# Substitutions in a minibinder against an antibiotic biosynthesis monooxygenase

Our target was an antibiotic biosynthesis monooxygenase from Alphaproteobacteria.

Target sequence: MYIAMNRFKVIKGMEAEFEEVWRNRPRNLHEMEGYVSFNLLKGATAEDHTLYSSHTVWQTQENFVAWTKSQQFRDSHKGAGDRKPMFLGHPNFEGFESVEGVG

Starting binder: DFFEALWKLLKKYGIDYYLFMAIQIYIYLGRAKEAAKEAREEMENDEAFEEFKELYKEYFGEEKYNEVFN

The predicted pose of the binder on its target:
Amino acid sequence: MYIAMNRFKVIKGMEAEFEEVWRNRPRNLHEMEGYVSFNLLKGATAEDHTLYSSHTVWQTQENFVAWTKSQQFRDSHKGAGDRKPMFLGHPNFEGFESVEGVG
Amino acid sequence: DFFEALWKLLKKYGIDYYLFMAIQIYIYLGRAKEAAKEAREEMENDEAFEEFKELYKEYFGEEKYNEVFN
Repeated sequence: MYIAMNRFKVIKGMEAEFEEVWRNRPRNLHEMEGYVSFNLLKGATAEDHTLYSSHTVWQTQENFVAWTKSQQFRDSHKGAGDRKPMFLGHPNFEGFESVEGVG
Repeated sequence: DFFEALWKLLKKYGIDYYLFMAIQIYIYLGRAKEAAKEAREEMENDEAFEEFKELYKEYFGEEKYNEVFN
């Protein structure tokens, strides 16, 4: 399996607004081959931000890459930058392949 | 770093946030040519794309720049 995470340092006090954007966002990625799951994760709160991460699971890395080239990807992210940023800096991507026999 | 500079470049030209996400993913995965192709297609402004190429050259060096763009 391949796990893709995008981390956001959400400005303290904007957590509810950030979560609402994600609740109202149309989700089309379930239409993609190899899709397993999606969750928005809330992490620790620091002095100036609360950490959030999108968490997507795919059967293979190539399934994930195919999604990044799709219209579904563009549609789900379209207009995301049109709003005043709710997070510090830029998002950070990390990807993980499951280790065979561990888990 | 490169992604901070890229973020500022895209905001300067009003380019959609999804392009930042795509480029970051492709560079993270070692797919720099796919990042360049996406940038070429989505940066409708020739000046923006030239700045992107110069930024890539600045951070990754001339050898990698030539491999990706030439």

Every structure and every effect on binding described here was computed rather than measured.

## 1. E4D

We began with E4D, which was predicted to be neutral. In the binder's first helix, Glu4 had only grazed the target's His90, whereas the shorter aspartate formed a hydrogen bond with it. That bond brought no evident gain, and the starting design remained our template.

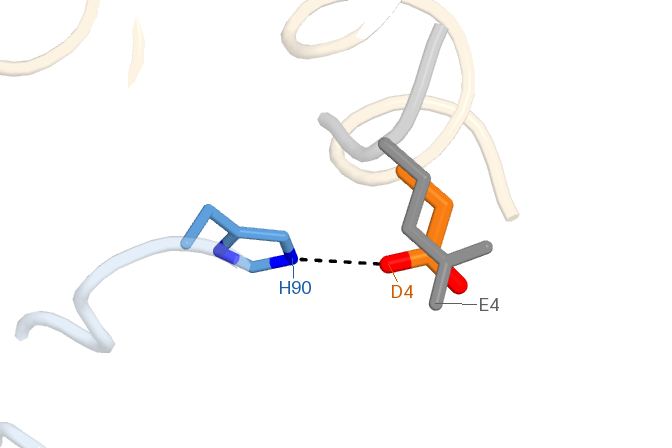
E4D beside the target's His90, with the old side chain gray, the new one orange and target residues blue. Only one of the repeated predictions is pictured each time, with dashes for its possible hydrogen bonds; only those that persist from model to model count as bonds in the text.

## 2. F3I + M21F + E42Q

This candidate ranked about level with the template and was set aside. The binder's Ile3 rested against target His90, as phenylalanine had. In helix 2, Phe21 retained methionine's contact with target Pro91 and exchanged Asn6 for Phe73 and His77. In helix 3, Gln42 gave up the salt bridge to target Arg74. Either these changes mattered little, or they cancelled.

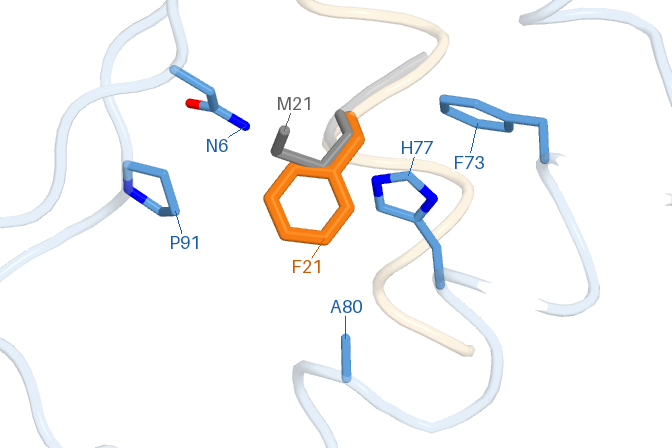
M21F with target Asn6, Phe73, His77, Ala80 and Pro91.

## 3. E34D

E34D came out ahead in the prediction and became the template. Both acids formed a salt bridge from helix 3 to target Lys69, but with aspartate, the binder's Tyr26 also leaned against that lysine. Why should one methylene matter? Perhaps the shorter acid held the lysine closer to the binder.

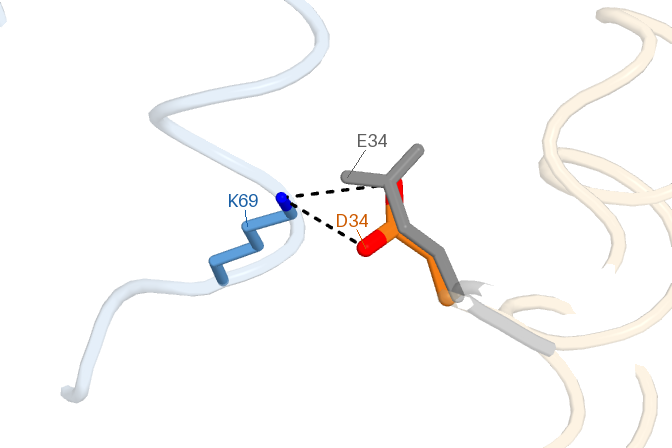
E34D and the target's Lys69.

## 4. Y18T

Y18T was predicted to be tolerated, without displacing the template. Tyr18, in helix 2, had touched target Arg74 and His77 and hydrogen-bonded to the arginine. Threonine let go of Arg74 but stayed against His77, bonding to its backbone. Apparently this position did not require an aromatic ring.

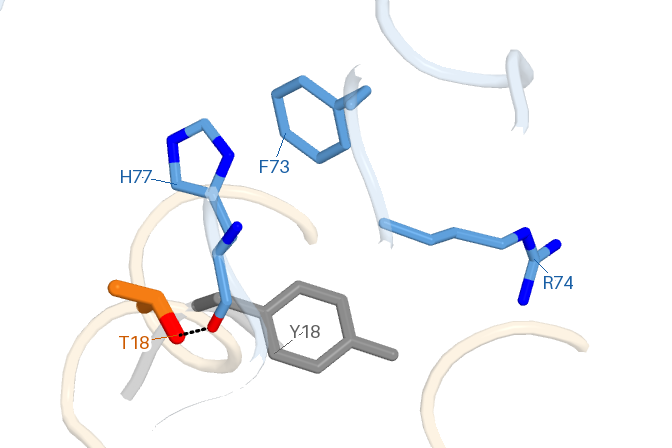
Y18T with target Phe73, Arg74 and His77.

## 5. D34Q + E42A

The pair D34Q + E42A ranked lower. Gln34 still touched target Lys69 but had no charge to pair with it, and Ala42 lost the salt bridge to target Arg74. Since removing the charge at 42 had been tolerated in candidate 2, position 34 was the likelier culprit, though neither substitution was tested alone.

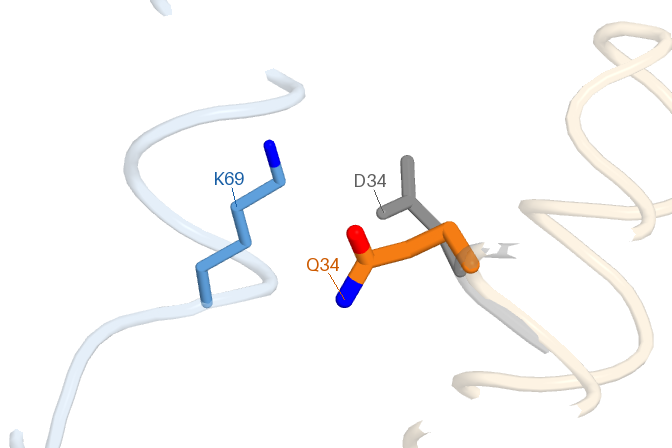
D34Q and the target's Lys69.

## 6. D16I

By the model, D16I was far less likely to bind. Asp16, in the loop before helix 2, had hydrogen-bonded to the backbone of target Gly79, despite the like charge of target Asp82 nearby. With isoleucine, the binder could not be placed reliably, so we had no new contacts to interpret. A branched, hydrophobic residue may have suited this turn poorly.

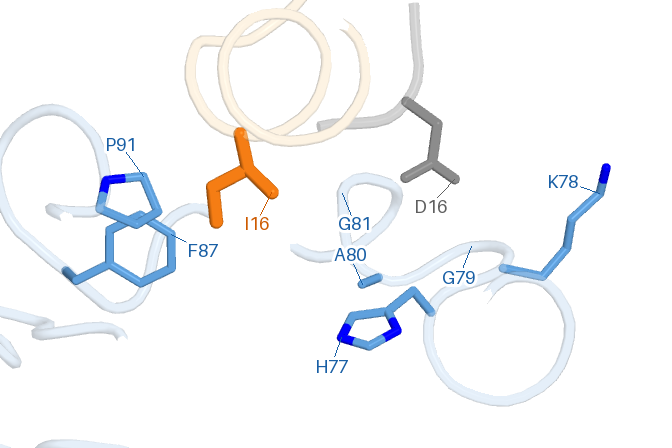
D16I, overlaid on the earlier design's pose, near target His77, Gly79, Ala80 and Gly81.

## 7. D16P + Y17E

Together, these were predicted to be neutral and were not kept. Pro16 made no lasting target contact. Next door, Tyr17 had lain across target Ala80, Gly81, Phe87 and Pro91, while glutamate merely brushed Ala80 and Phe87. Notice that the bond to Gly79 was gone here too, so its loss alone seemed a poor explanation for the isoleucine result.

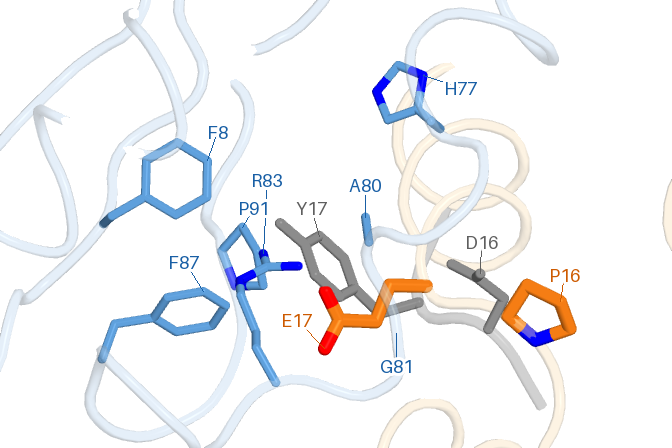
Y17E and D16P near target His77, Ala80, Gly81, Phe87 and Pro91.

## 8. Y18T + L29Y + D34E

This combination fell behind in the prediction. At the end of helix 2, Leu29 had only skimmed the target, whereas tyrosine hydrogen-bonded to its Tyr2 and Gln61 and nestled against Phe64, Val65 and Phe93. Meanwhile, Thr18 touched only target His77, and Glu34 no longer held target Lys69. Reversing the earlier gain at 34 may have outweighed the new contacts.

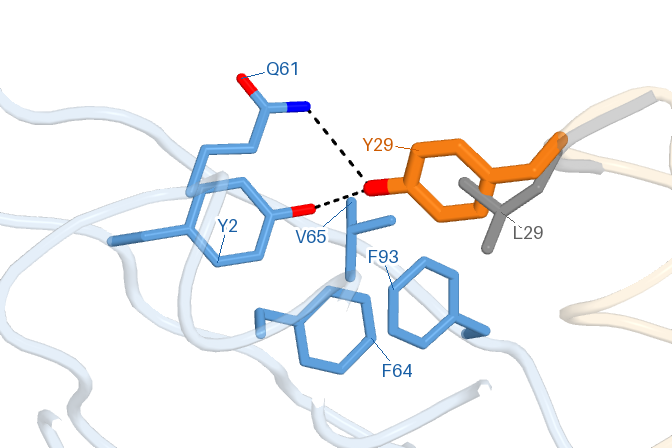
L29Y with target Tyr2, Gln61, Phe64, Val65 and Phe93, the old binder overlaid on the new pose.

## 9. D16K + I25Y + R31W

These substitutions were predicted to be strongly deleterious. Lys16 lost the bond to target Gly79. Tyr25 kept isoleucine's contacts with target Phe64, Thr68 and Phe93, adding Phe73 and a hydrogen bond to Asn6. In the loop after helix 2, Trp31 stayed against target Val65 and removed a positive charge near Lys69.

Those contacts did not explain so large a drop. The binder's Trp7 and Tyr17 both left target Phe87, however, so the bulkier ring at 25 or the altered turn may have shifted the fit.

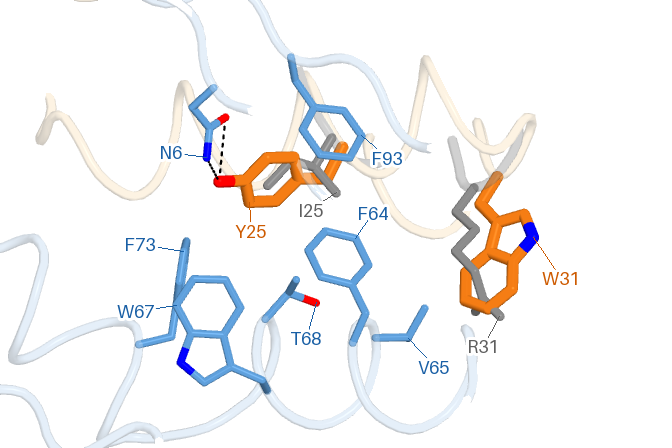
I25Y and R31W with target Asn6, Phe64, Val65, Thr68, Phe73 and Phe93.

## 10. W7Y + I25E + Y26S

This candidate ranked far lower. Trp7, in helix 1, had spanned target Phe87, Gly89, His90 and Pro91, but tyrosine reached only Gly89 and His90. Glu25 put a charge against the target's Phe64 and Phe93, where shedding water was probably costly. Ser26 abandoned target Thr68 and Lys69, including the hydrogen bond to the threonine. Any of these could have contributed.

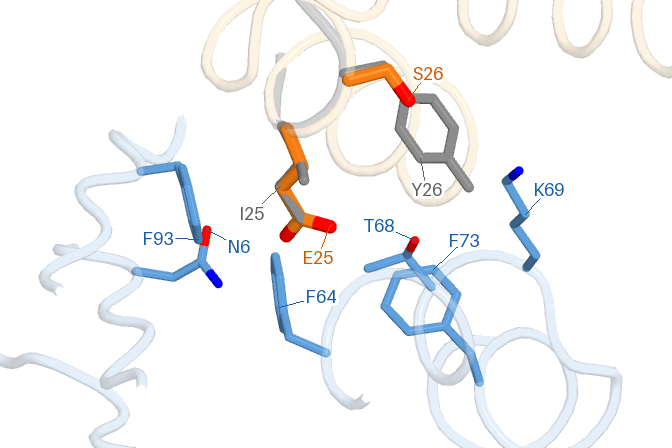
I25E and Y26S with target Phe64, Thr68, Lys69 and Phe93.

## 11. E4V + Q24L

The model judged E4V + Q24L less likely to bind. Valine at 4 stayed on the fringe of target His90, as glutamate had. In the middle of helix 2, Gln24 had hydrogen-bonded to the backbone of target Pro91 and Phe93. Leucine still touched Asn92 and Phe93 but could not make those bonds. Leaving a strand's backbone without its polar partner was the more plausible cost.

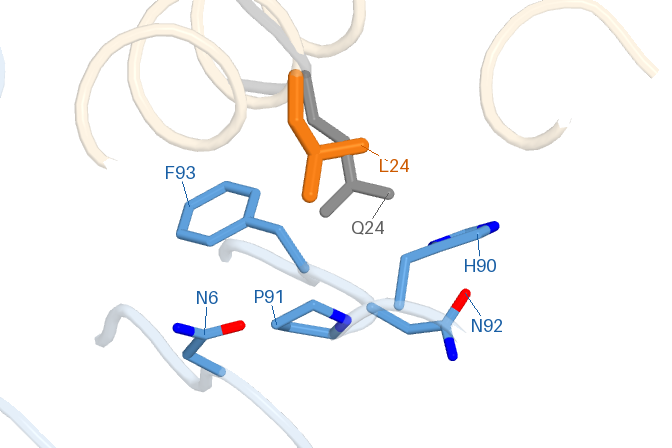
Q24L beside target Pro91, Asn92 and Phe93.

## 12. D16P + A22L + E42G

This trio was predicted to be advantageous, and we carried it forward as the template. Pro16 lost the bond to target Gly79 but also removed a negative charge near Asp82, while Gly42 surrendered the salt bridge to target Arg74. In helix 2, Ala22 had made no steady contact, whereas leucine reached target Phe73. That hydrophobic contact was an attractive explanation, although no candidate isolated it.

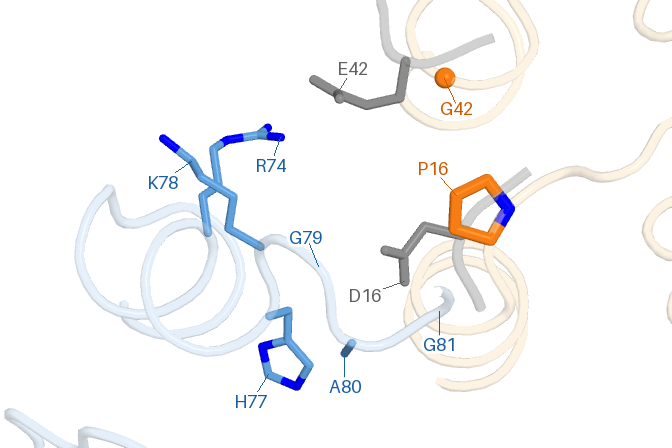
D16P and E42G near target Arg74, His77, Gly79 and Gly81.

## 13. F20W + L22I + Y26E

Here the candidate came out far behind in the prediction. Trp20 kept phenylalanine's contacts with target His90 and Pro91, and Ile22, like leucine, touched target Phe73. Glu26, though, lost tyrosine's contact and hydrogen bond with target Thr68 and only grazed Lys69. As in candidate 10, removing Tyr26 accompanied a large drop, suggesting that its ring and hydroxyl mattered.

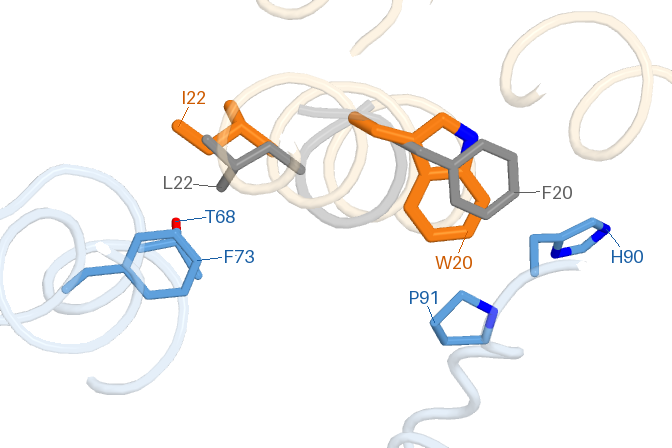
F20W and L22I with target Thr68, Phe73, His90 and Pro91.

## 14. W7L + F20Y

W7L + F20Y was predicted to be very damaging. Of tryptophan's partners on the target loop, Leu7 kept only His90. Tyr20 preserved phenylalanine's contacts and added hydrogen bonds to target His90 and the Pro91 backbone. Those bonds apparently could not replace the indole's broad surface, though the new hydroxyl might have carried a cost of its own.

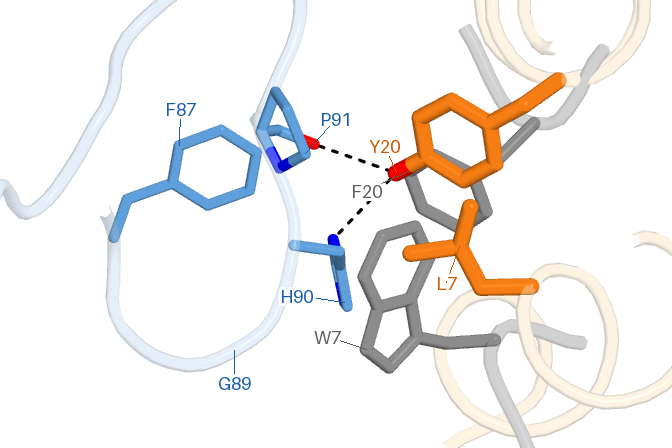
W7L and F20Y against target Phe87, Gly89, His90 and Pro91.

## 15. W7F + F20N + R31N

This set ranked much lower than the template. Phe7 covered most of tryptophan's footprint but missed target Pro91. The small, polar Asn20 scarcely reached target His90 and Pro91, and Asn31 lost arginine's contact with target Val65. Proline rings often stack against aromatic side chains, so uncovering Pro91 at both binder positions probably contributed.

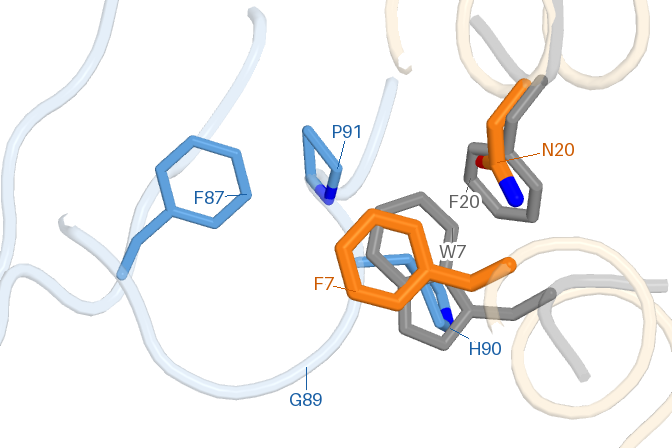
W7F and F20N against target Phe87, Gly89, His90 and Pro91.

## 16. Y18F + L29Q + D34N

These changes made binding far less likely, by the model. Phe18 kept target His77 and added Ala80. Leu29 had sat against target Gln61 and Phe64, but glutamine made only glancing contacts in that region. Asn34, aspartate's uncharged counterpart, lost the salt bridge to target Lys69. That again pointed toward position 34, although weaker packing at 29 could have shared the blame.

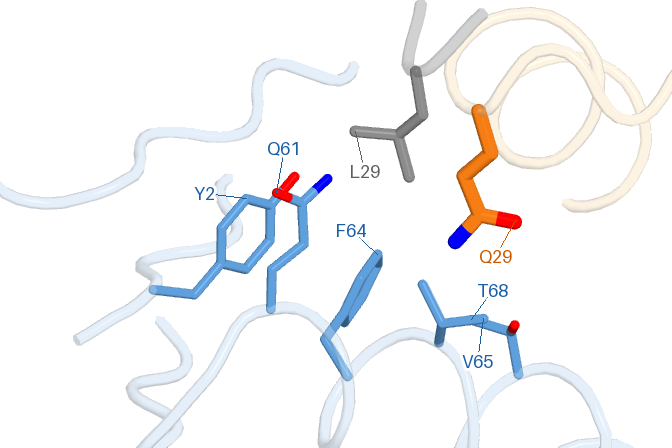
L29Q with target Tyr2, Gln61, Phe64, Val65 and Thr68.

## 17. F3A + Y28L

The prediction showed little change for F3A + Y28L, so the template stood. Position 3 was marginal to target His90 with either residue. Tyr28 had lain along the target strand from Phe93 to Gly95, hydrogen-bonding to the Gly95 backbone, whereas leucine touched only Phe93. Those further contacts seemed dispensable in this setting.

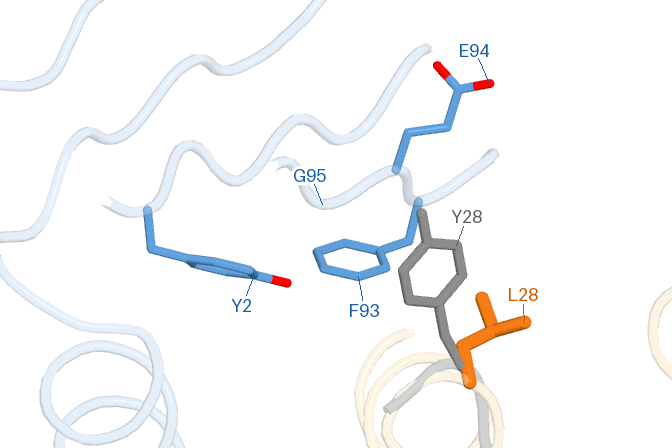
Y28L with target Tyr2, Phe93, Glu94 and Gly95.

## 18. Y17E + Y18M

Y17E + Y18M was predicted to be beneficial and became the template. Glu17 retained tyrosine's contact with target Phe87 and added Gly81. Tyr18 had by now been touching only target His77, while methionine also reached Phe73 and Arg74. Its flexible chain may have fitted along that helix more easily. Glu17 had appeared earlier without a gain, which hinted at methionine, but the background had changed since then.

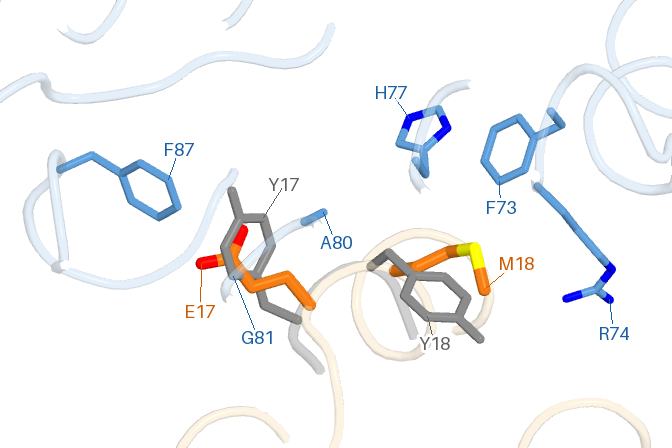
Y17E and Y18M with target Phe73, Arg74, His77, Gly81 and Phe87.

## The resulting design and the target's preferences

The best design carried D16P + Y17E + Y18M + A22L + E34D + E42G. It ranked far higher than the start, with a confidently predicted interface.

Final binder: DFFEALWKLLKKYGIPEMLFMLIQIYIYLGRAKDAAKEAREGMENDEAFEEFKELYKEYFGEEKYNEVFN

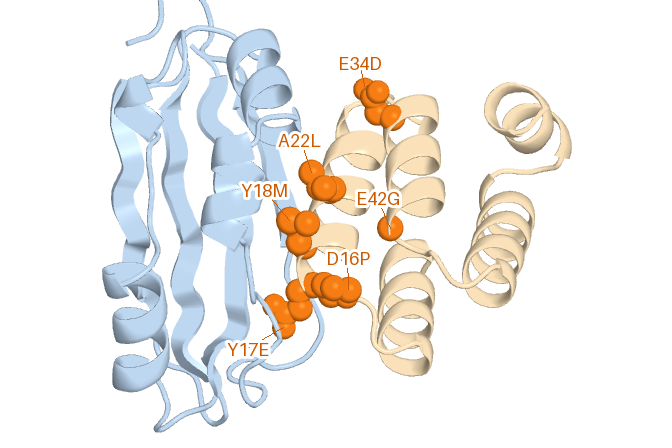
The final complex, with the target pale blue, the binder pale orange and side chains that differ from the start as orange spheres.

So what did this target want? The predictions favored large aromatic side chains, the binder's Trp7 and Phe20, over the target loop around His90 and Pro91. Along helix 2, they favored hydrophobic Met18, Leu22, Ile25 and Leu29 against the surface formed by target Phe64, Phe73, His77 and Phe93. The polar partners were specific: binder Gln24 for the backbone of target Pro91 and Phe93, binder Tyr26 for target Thr68 and, on the cleanest evidence, a short acid at binder position 34 for target Lys69.

Binder positions 3, 4, 28 and 42 looked more forgiving, and position 16 accepted aspartate or proline. The predictions argued against isoleucine at 16 and, less directly because substitutions came in groups, against shrinking Trp7, replacing Gln24 or Tyr26, burying a charge at 25, or neutralizing Asp34. Extra hydrogen bonds alone were no guarantee of better predicted binding.